The target is a bacterial hypervirulence associated TUDOR domain-containing protein.

Target sequence: MAKTFSKGDDVKWNWGNGQAEATVKEVHTERVERQIDGKTKTRNGSEDNPAYVLEQSDGQTVLKLHSELMPDD

Starting binder sequence: DVTVTIETYEDKNGDTVTVITIEFDEDDDEVIVERILAILAAIGVPESAQLNANNTADEGKNMVMDADGRTFTLIWDDKKNSLTIIVRRRR

Backbone model:
């Protein structure tokens, strides 16, 4: 089993000259699809590289693979 | 398939400007992400700009960032599935 984030963990990724932050809401080891801003977004999760459904403080949903994220703490 | 163009010129202020355009004919977000990283790494774009370009394409939100003394303007066009990277270095 890959070392994965858990629901409730804070994560971050590069954004501009700083970093964006979110909280893990779902962890998936398979393909996941979500409608985000009127577009279908996908990530092909696997046990080695899980897909995460994230939520930012403003309620925005973000979909990211493990490889795209850093722990935020 | 992917179309990549690179054009370098000097603007009216004497700044060196490089415009990189990457146009995808693929709709799969994950494939686009992989291709952006590979192409930009091959061109020699700094890693921070590679990751930000990827995030711009993924989230459909343009941004400006700084790395290695250059300013990168990152633009995603949803209709064309194209990423434009404008690199500016003042003389």
């Amino acid at each position: 089993m890959a070392k994965t984030f858990s629901k409730g963990d804070d994560v971050k990724w590069n954004w501009g000259n700083g970093q964006a932050e979110a909280t893990v809401k779902e962890v998936h080891t398979e393909r996941v699809e979500r409608q985000i801003d009127g577009k279908t977004k996908t990530r092909n999760g696997s046990e080695d590289n899980p897909a995460y459904v994230l939520e930012q403080s403003d309620g925005q949903t973000v979909l990211k693979l493990h490889s795209e994220l850093m722990p935020d703490d | 398939d992917v179309t990549v163009t690179i054009e370098t010129y000097e603007d009216k202020n004497g700044d060196t400007v490089t415009v990189i355009t990457i146009e995808f004919d693929e709709d799969d977000d994950e494939v686009i992400v992989e291709r952006i990283l590979a192409i930009l790494a091959a061109i020699g774009v700094p890693e921070s700009a590679q990751l930000n370009a990827n995030n711009t394409a993924d989230e459909g939100k343009n941004m400006v960032m700084d790395a290695d003394g250059r300013t990168f303007t990152l633009i995603w066009d949803d209709k064309k599935n194209s990423l434009t990277i404008i690199v500016r270095r003042r003389r």

Nothing here is measured in a lab: both the structures and the effect of each change are computed predictions.

The first trial, Asn52→His/Glu59→Val, ranks worse than the starting design, which stays as the working design. Both positions lie in the binder's second helix. Asn52 hydrogen-bonds to the backbone of target Gly16, while Glu59 hydrogen-bonds to target Trp13, rests against Trp15 and forms a salt bridge with Lys64. Valine cannot supply those polar contacts, but the variant has no reliable modelled pose, and either change could be responsible.

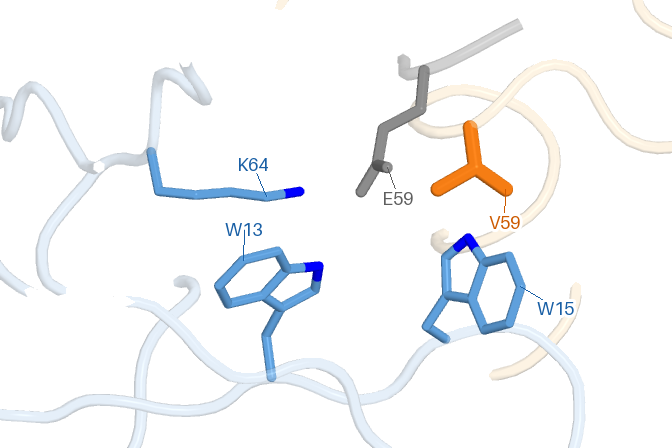
Glu59→Val, with the old side chain in gray, the new one in orange, and target Trp13, Trp15 and Lys64 in blue. Each close-up shows one of several predicted models, with close polar atoms joined by dashes; the text counts only contacts that most of the models share.

Asp58→Glu/Met63→Ile is predicted to weaken binding. Binder Asp58, in the second helix, forms salt bridges with target Lys41, Arg43 and Lys64, and binder Met63, in the third strand, lies against target Trp15. Glutamate may carry the charge too far for that basic cluster, or branched isoleucine may fit the ring less well than flexible methionine. The predicted complex is too uncertain to tell.

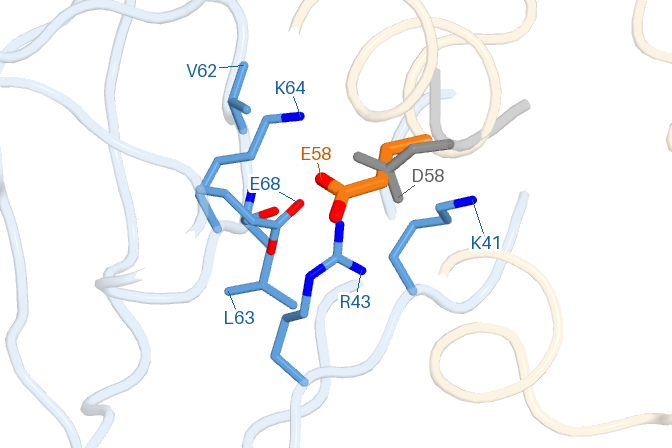
Asp58→Glu, overlaid on the earlier design's pose, near target Lys41, Arg43, Lys64 and Glu68.

With Asp28→Ala/Asn52→Glu, the binder comes out behind in the prediction. Its loop residue Asp28 only grazes target Arg31 and Thr42, whereas its Asn52 bonds to the target backbone at Gly16. Unlike asparagine, a charged glutamate side chain cannot donate a hydrogen bond. That makes position 52 the likelier cause, though there is no dependable pose to confirm it.

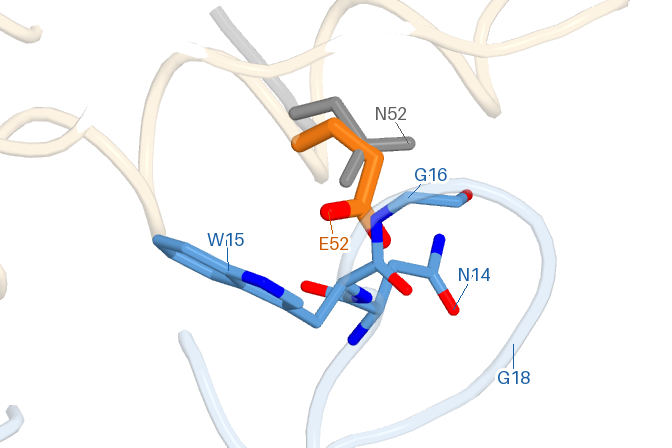
Asn52→Glu, overlaid on the earlier design's pose, beside target Asn14, Trp15, Gly16 and Gly18.

Asn52→His on its own is predicted to be harmful. The binder can no longer be placed with confidence, so this half of the first trial is enough to do damage. Histidine can form hydrogen bonds, but its ring may be too bulky where the small amide sits close against target Gly16.

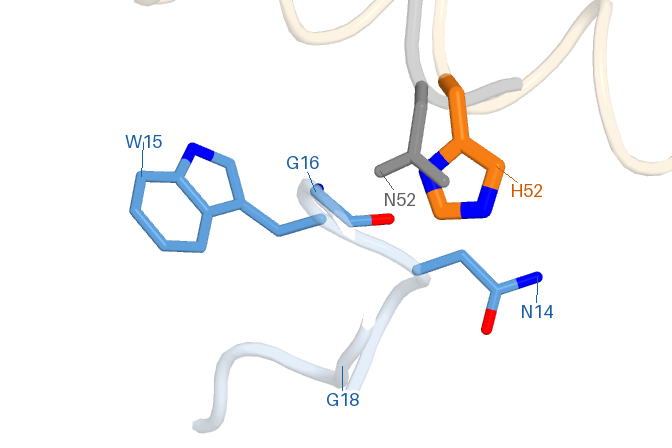
Asn52→His beside target Asn14, Trp15, Gly16 and Gly18.

Glu30→Gly ranks better and becomes the working design. In the binder's first helix, Glu30 hydrogen-bonds to both the backbone and the side chain of target Asn44. Glycine instead uses its own backbone to bond to target Thr42. Farther away, binder Asn54 gains a hydrogen bond to target Glu68, binder Glu59 loses its links to target Trp13 and Lys64, and binder Asp66 loses a hydrogen bond to target Asn17. The binder seems to settle differently, although this exchange of contacts does not clearly explain the gain.

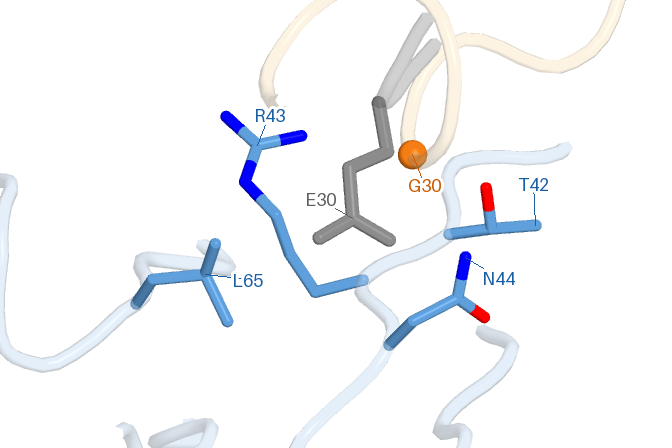
Glu30→Gly with target Thr42, Arg43, Asn44 and Leu65.

Asn54→Gly/Met63→Gln is predicted to strengthen binding, and both changes are carried forward. Binder Gln63 still lies against target Trp15 and adds a hydrogen bond to the Gly16 backbone, plausibly because glutamine has about the reach of methionine but ends in an amide. Binder Gly54 gives up the bond to target Glu68. Elsewhere, binder Glu34 meets target Leu65 and binder Asp29 loses a salt bridge to target Arg43. The credit belongs to the pair, since neither change is made alone.

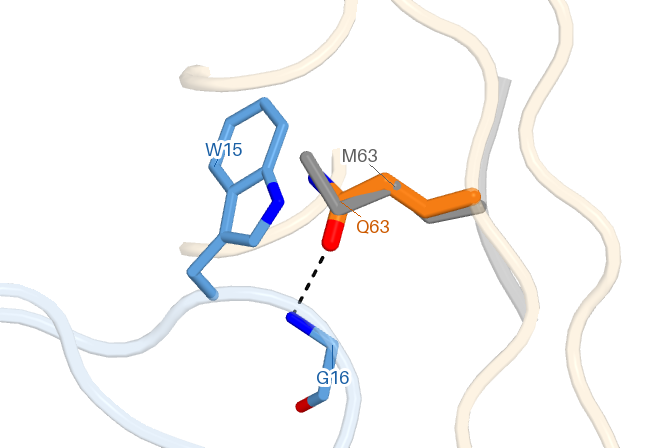
Met63→Gln with target Trp15 and Gly16.

Asn52→Arg/Met65→Leu comes out far behind in the prediction. Binder Arg52 keeps a hydrogen bond to the backbone of target Gly16 but lacks asparagine's snug fit there. In the binder's third strand, Leu65 loses the contact methionine makes with the same glycine, and the backbone of neighboring Asp66 lets go of target Asn17. Together, a longer side chain and a branched one appear to loosen the hold on this target loop.

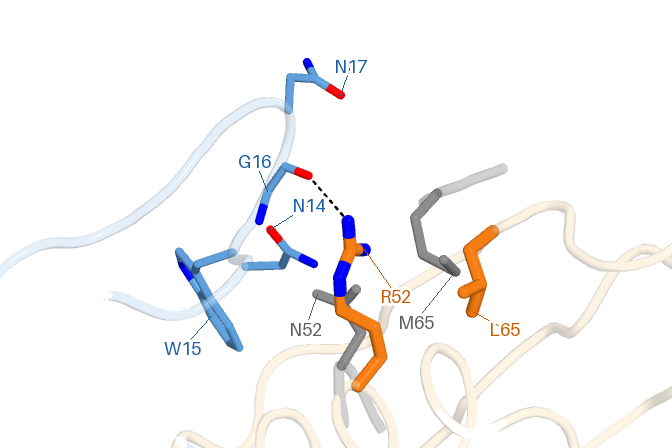
Asn52→Arg/Met65→Leu around target Asn14, Trp15, Gly16 and Asn17.

Gly30→Asp is predicted to be very damaging. The aspartate touches target Arg43 and hydrogen-bonds to Asn44, and binder Glu59 regains its links to target Trp13 and Lys64. However, target Thr42 loses its hydrogen bonds to binder positions 28, 29 and 30. The short acid may reach Asn44 only by drawing this stretch away from Thr42, at a cost the new contacts do not repay.

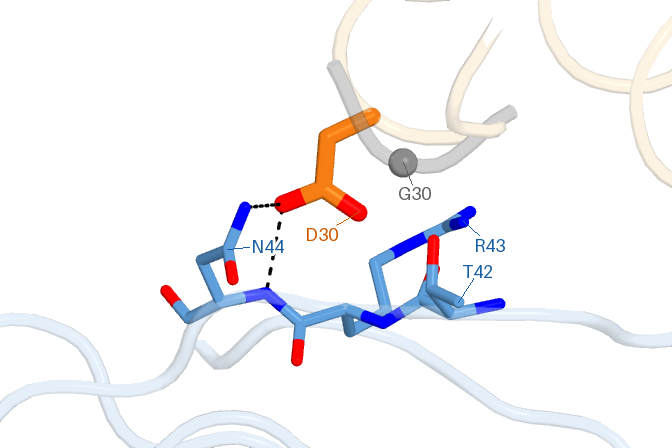
Gly30→Asp with target Thr42, Arg43 and Asn44.

The Gln63→Gly trial ranks worse. Without a side chain, the position neither covers target Trp15 nor bonds to the Gly16 backbone. Binder Asn55, Met65 and Val33 also lose their packing against target Trp15, Gly16 and Arg43, respectively, although binder Asn52 gains contact with Trp15. Glutamine probably helps seat the surrounding interface, and glycine may also make the strand less stable.

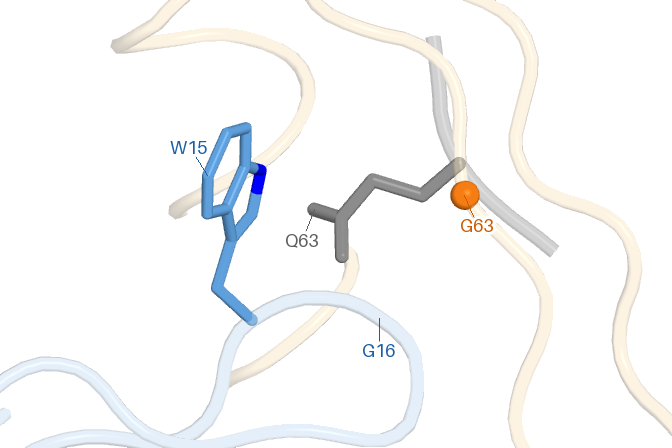
Gln63→Gly next to target Trp15 and Gly16.

Gly30→Glu/Gln63→Arg is predicted to weaken binding sharply. It replaces the binder glycine that bonds to target Thr42 and the glutamine that engages target Trp15 and Gly16, putting a long, charged side chain at each site. No trustworthy pose emerges, so contacts cannot show how the loss divides between them.

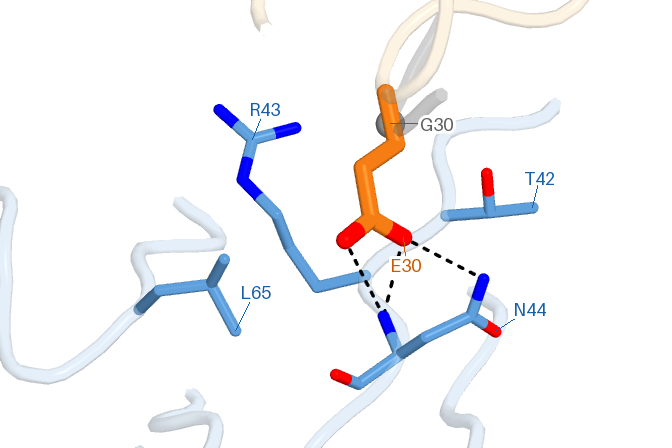
Gly30→Glu with target Thr42, Arg43, Asn44 and Leu65.

Gly30→Glu/Val33→Ile comes out far ahead in the prediction and becomes the working design. Binder Glu30 lies along target Arg43, whose charge complements its own, and again hydrogen-bonds to the backbone and side chain of Asn44. About one helical turn away, binder Ile33 only brushes target Arg43 and Glu68, where valine sits against Arg43. Binder Asp28 releases target Arg31 and Thr42, while binder Leu51 and Asn52 close onto target Asn14, and Asn52 adds a bond to the backbone of target Trp15.

The pair may reseat the first helix in a way that brings the second closer to the target. Glutamate cannot take the credit alone, since it ranks below glycine in the starting design and is also part of the previous trial.

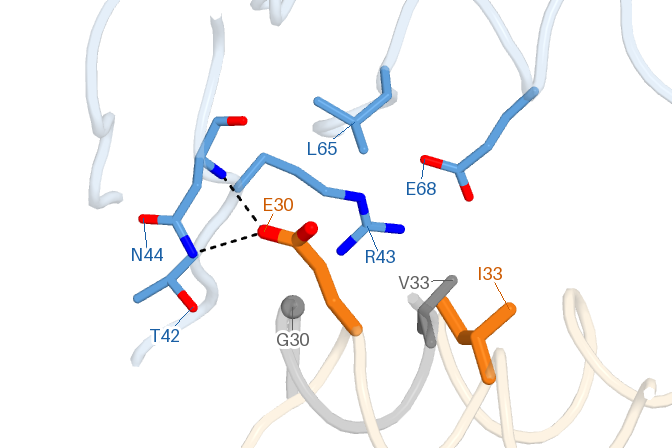
Gly30→Glu/Val33→Ile with target Thr42, Arg43, Asn44, Leu65 and Glu68.

Asn62→Leu ranks far worse. Asn62 sits in a binder loop and has only a glancing contact with target Trp15, yet the variant has no reliable pose. Interface contacts do not explain this. One possibility is that asparagine, which readily adopts turn conformations, shapes the loop that positions binder Lys61 and Gln63 against that tryptophan.

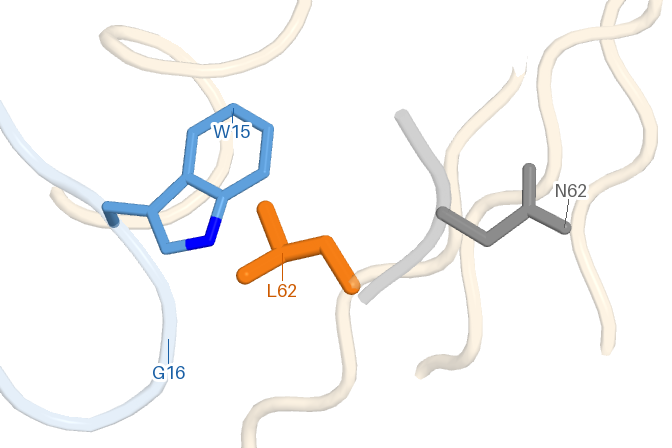
Asn62→Leu, overlaid on the earlier design's pose, near target Trp15 and Gly16.

Made alone, Gln63→Arg is predicted to be harmful. Arginine still rests on target Trp15 but drops the hydrogen bond to the Gly16 backbone. Binder Leu51 and Asn52 come away from target Asn14, and Asn52 loses its bond to the Trp15 backbone, although binder Glu59 gains one to that tryptophan. Length seems sufficient for covering the ring, while the backbone beside it appears to suit glutamine's amide better.

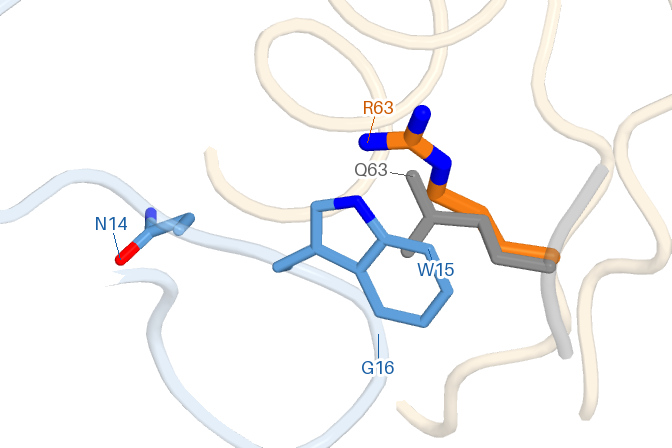
Gln63→Arg with target Asn14, Trp15 and Gly16.

For Glu30→Trp/Asp78→Gln, the predicted damage is large. Tryptophan puts a bulky ring in place of the acid that meets target Arg43 and Asn44. Neutral glutamine cannot keep the salt bridge from binder loop residue Asp78 to target Lys39. Removing two negative charges opposite a basic target strand is a plausible cause, but the pose is uncertain and the two effects cannot be separated.

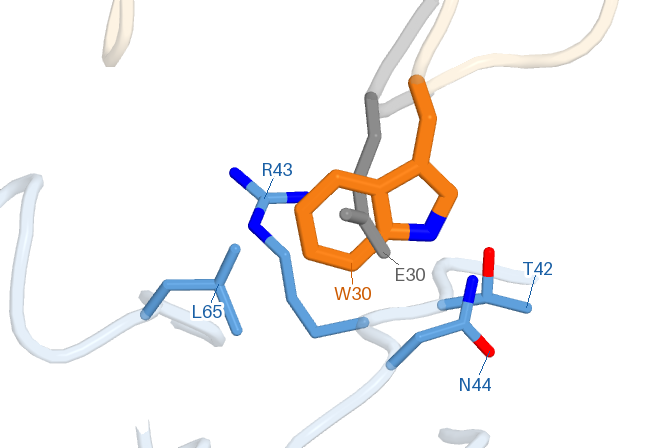
Glu30→Trp, overlaid on the earlier design's pose, with target Thr42, Arg43, Asn44 and Leu65.

Ile33→Leu comes out behind in the prediction. Both isomers make only light contact with target Arg43 and Glu68, so the contacts offer no explanation. The side chain's branching may matter for how the first helix fits against the rest of the binder.

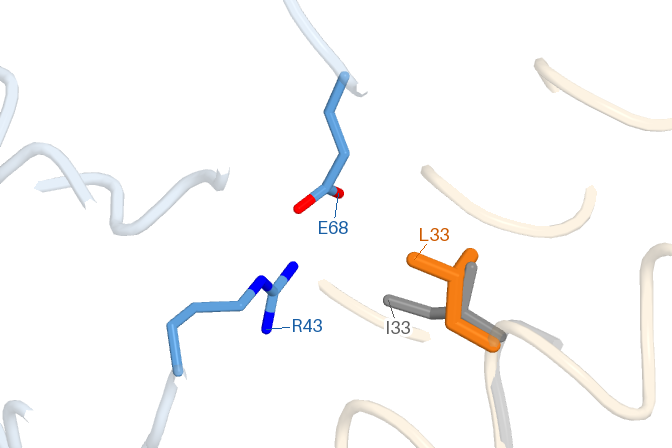
Ile33→Leu near target Arg43 and Glu68.

Asn55→Gly is predicted to weaken binding greatly. From the binder's second helix, Asn55 nestles against target Trp13 and Trp15 and hydrogen-bonds to the Asn14 backbone and to Lys64. Glycine retains only a faint touch on Trp15. Binder Leu51 and Asn52 also lose their packing against target Asn14, and Asn52 its bond to the Trp15 backbone. The small amide appears to anchor this patch, and glycine may loosen the helix as well.

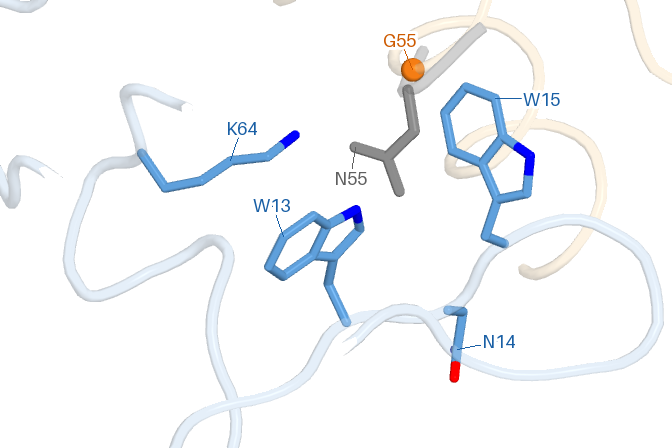
Asn55→Gly among target Trp13, Asn14, Trp15 and Lys64.

With Ile33→Val/Asn52→Tyr, the design ranks far worse. Binder Tyr52 lies across target Asn14, Trp15 and Gly16 but makes none of asparagine's hydrogen bonds to the backbone there. Binder Val33 has no lasting target contact, and binder Glu30 loses its hold on target Arg43 and the Asn44 backbone. Binder Leu51 also leaves target Asn14. Either change may contribute, the ring by replacing hydrogen bonds with bulk and the valine by unsettling the first helix.

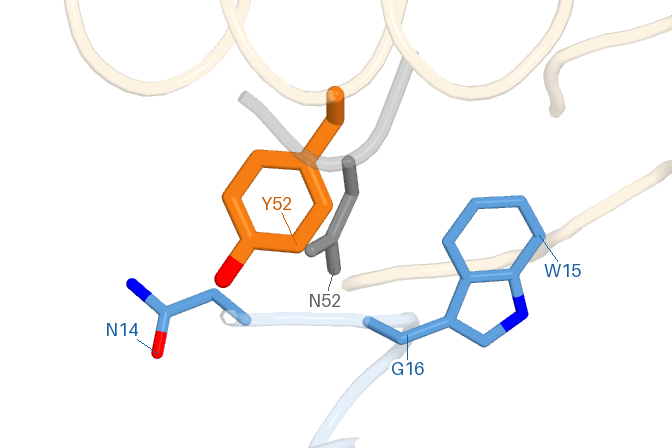
Asn52→Tyr with target Asn14, Trp15 and Gly16.

Glu30→Leu is predicted to be very harmful. Leucine settles against target Thr42 instead of Arg43, and its nonpolar side chain cannot hydrogen-bond to Asn44. Binder Asp29 also comes against Thr42 and loses its salt bridge to target Lys41, while binder Leu51 and Asn52 part from target Asn14. Similar bulk is apparently no substitute for a carboxylate on this polar, positively charged strand.

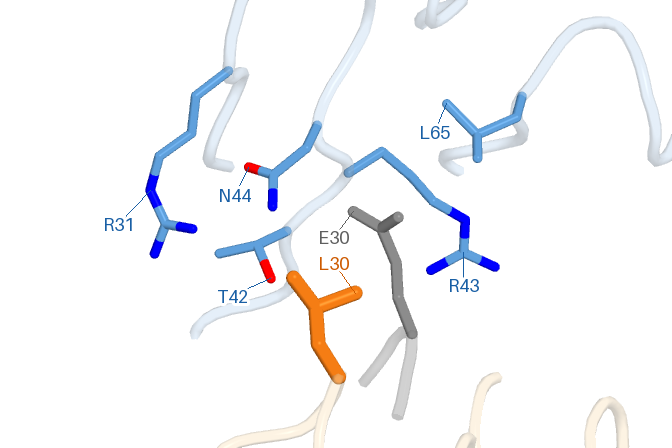
Glu30→Leu with target Arg31, Thr42, Arg43, Asn44 and Leu65.

The best design overall is the one from the Gly30→Glu/Val33→Ile trial. It ranks far better than the start and has a confidently predicted interface. Because position 30 returns to glutamate, its net changes are Val33→Ile/Asn54→Gly/Met63→Gln.

Final binder sequence: DVTVTIETYEDKNGDTVTVITIEFDEDDDEVIIERILAILAAIGVPESAQLNAGNTADEGKNQVMDADGRTFTLIWDDKKNSLTIIVRRRR

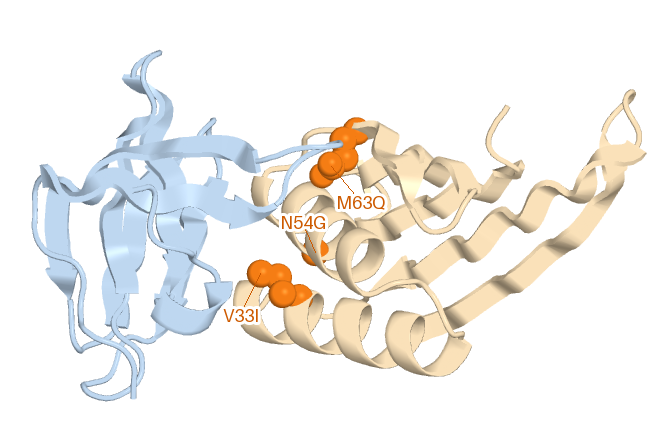
The whole final complex, with the target in pale blue, the binder in pale orange and the side chains that differ from the start as orange spheres.

The predictions favor a binder that meets the target's Trp13 to Asn17 stretch with side chains able both to pack closely and to hydrogen-bond to its backbone. Amides fill this role, with asparagine at binder positions 52 and 55 and the longer glutamine at 63. Binder Leu51, Glu59, Lys61, Met65 and Asp66 complete the patch. Opposite the target's basic residues, the predictions favor acids: binder Asp58 against target Lys41, Arg43 and Lys64, and binder Asp29, Glu59 and Asp78 against target Lys41, Lys64 and Lys39, respectively. Binder Glu30 engages target Arg43 and Asn44, but its value depends on context, and it does best alongside binder Ile33 and Gln63.

The single changes to avoid in the binder are histidine at 52, glycine at 55, glycine or arginine at 63, and aspartate or leucine at 30. Glutamate, arginine and tyrosine at 52 also rank worse, though each is tried only with a second change. The predictions also favor keeping binder Ile33 and Asn62, which hardly contact the target but are both predicted to bind it less well as part of a design when replaced by leucine.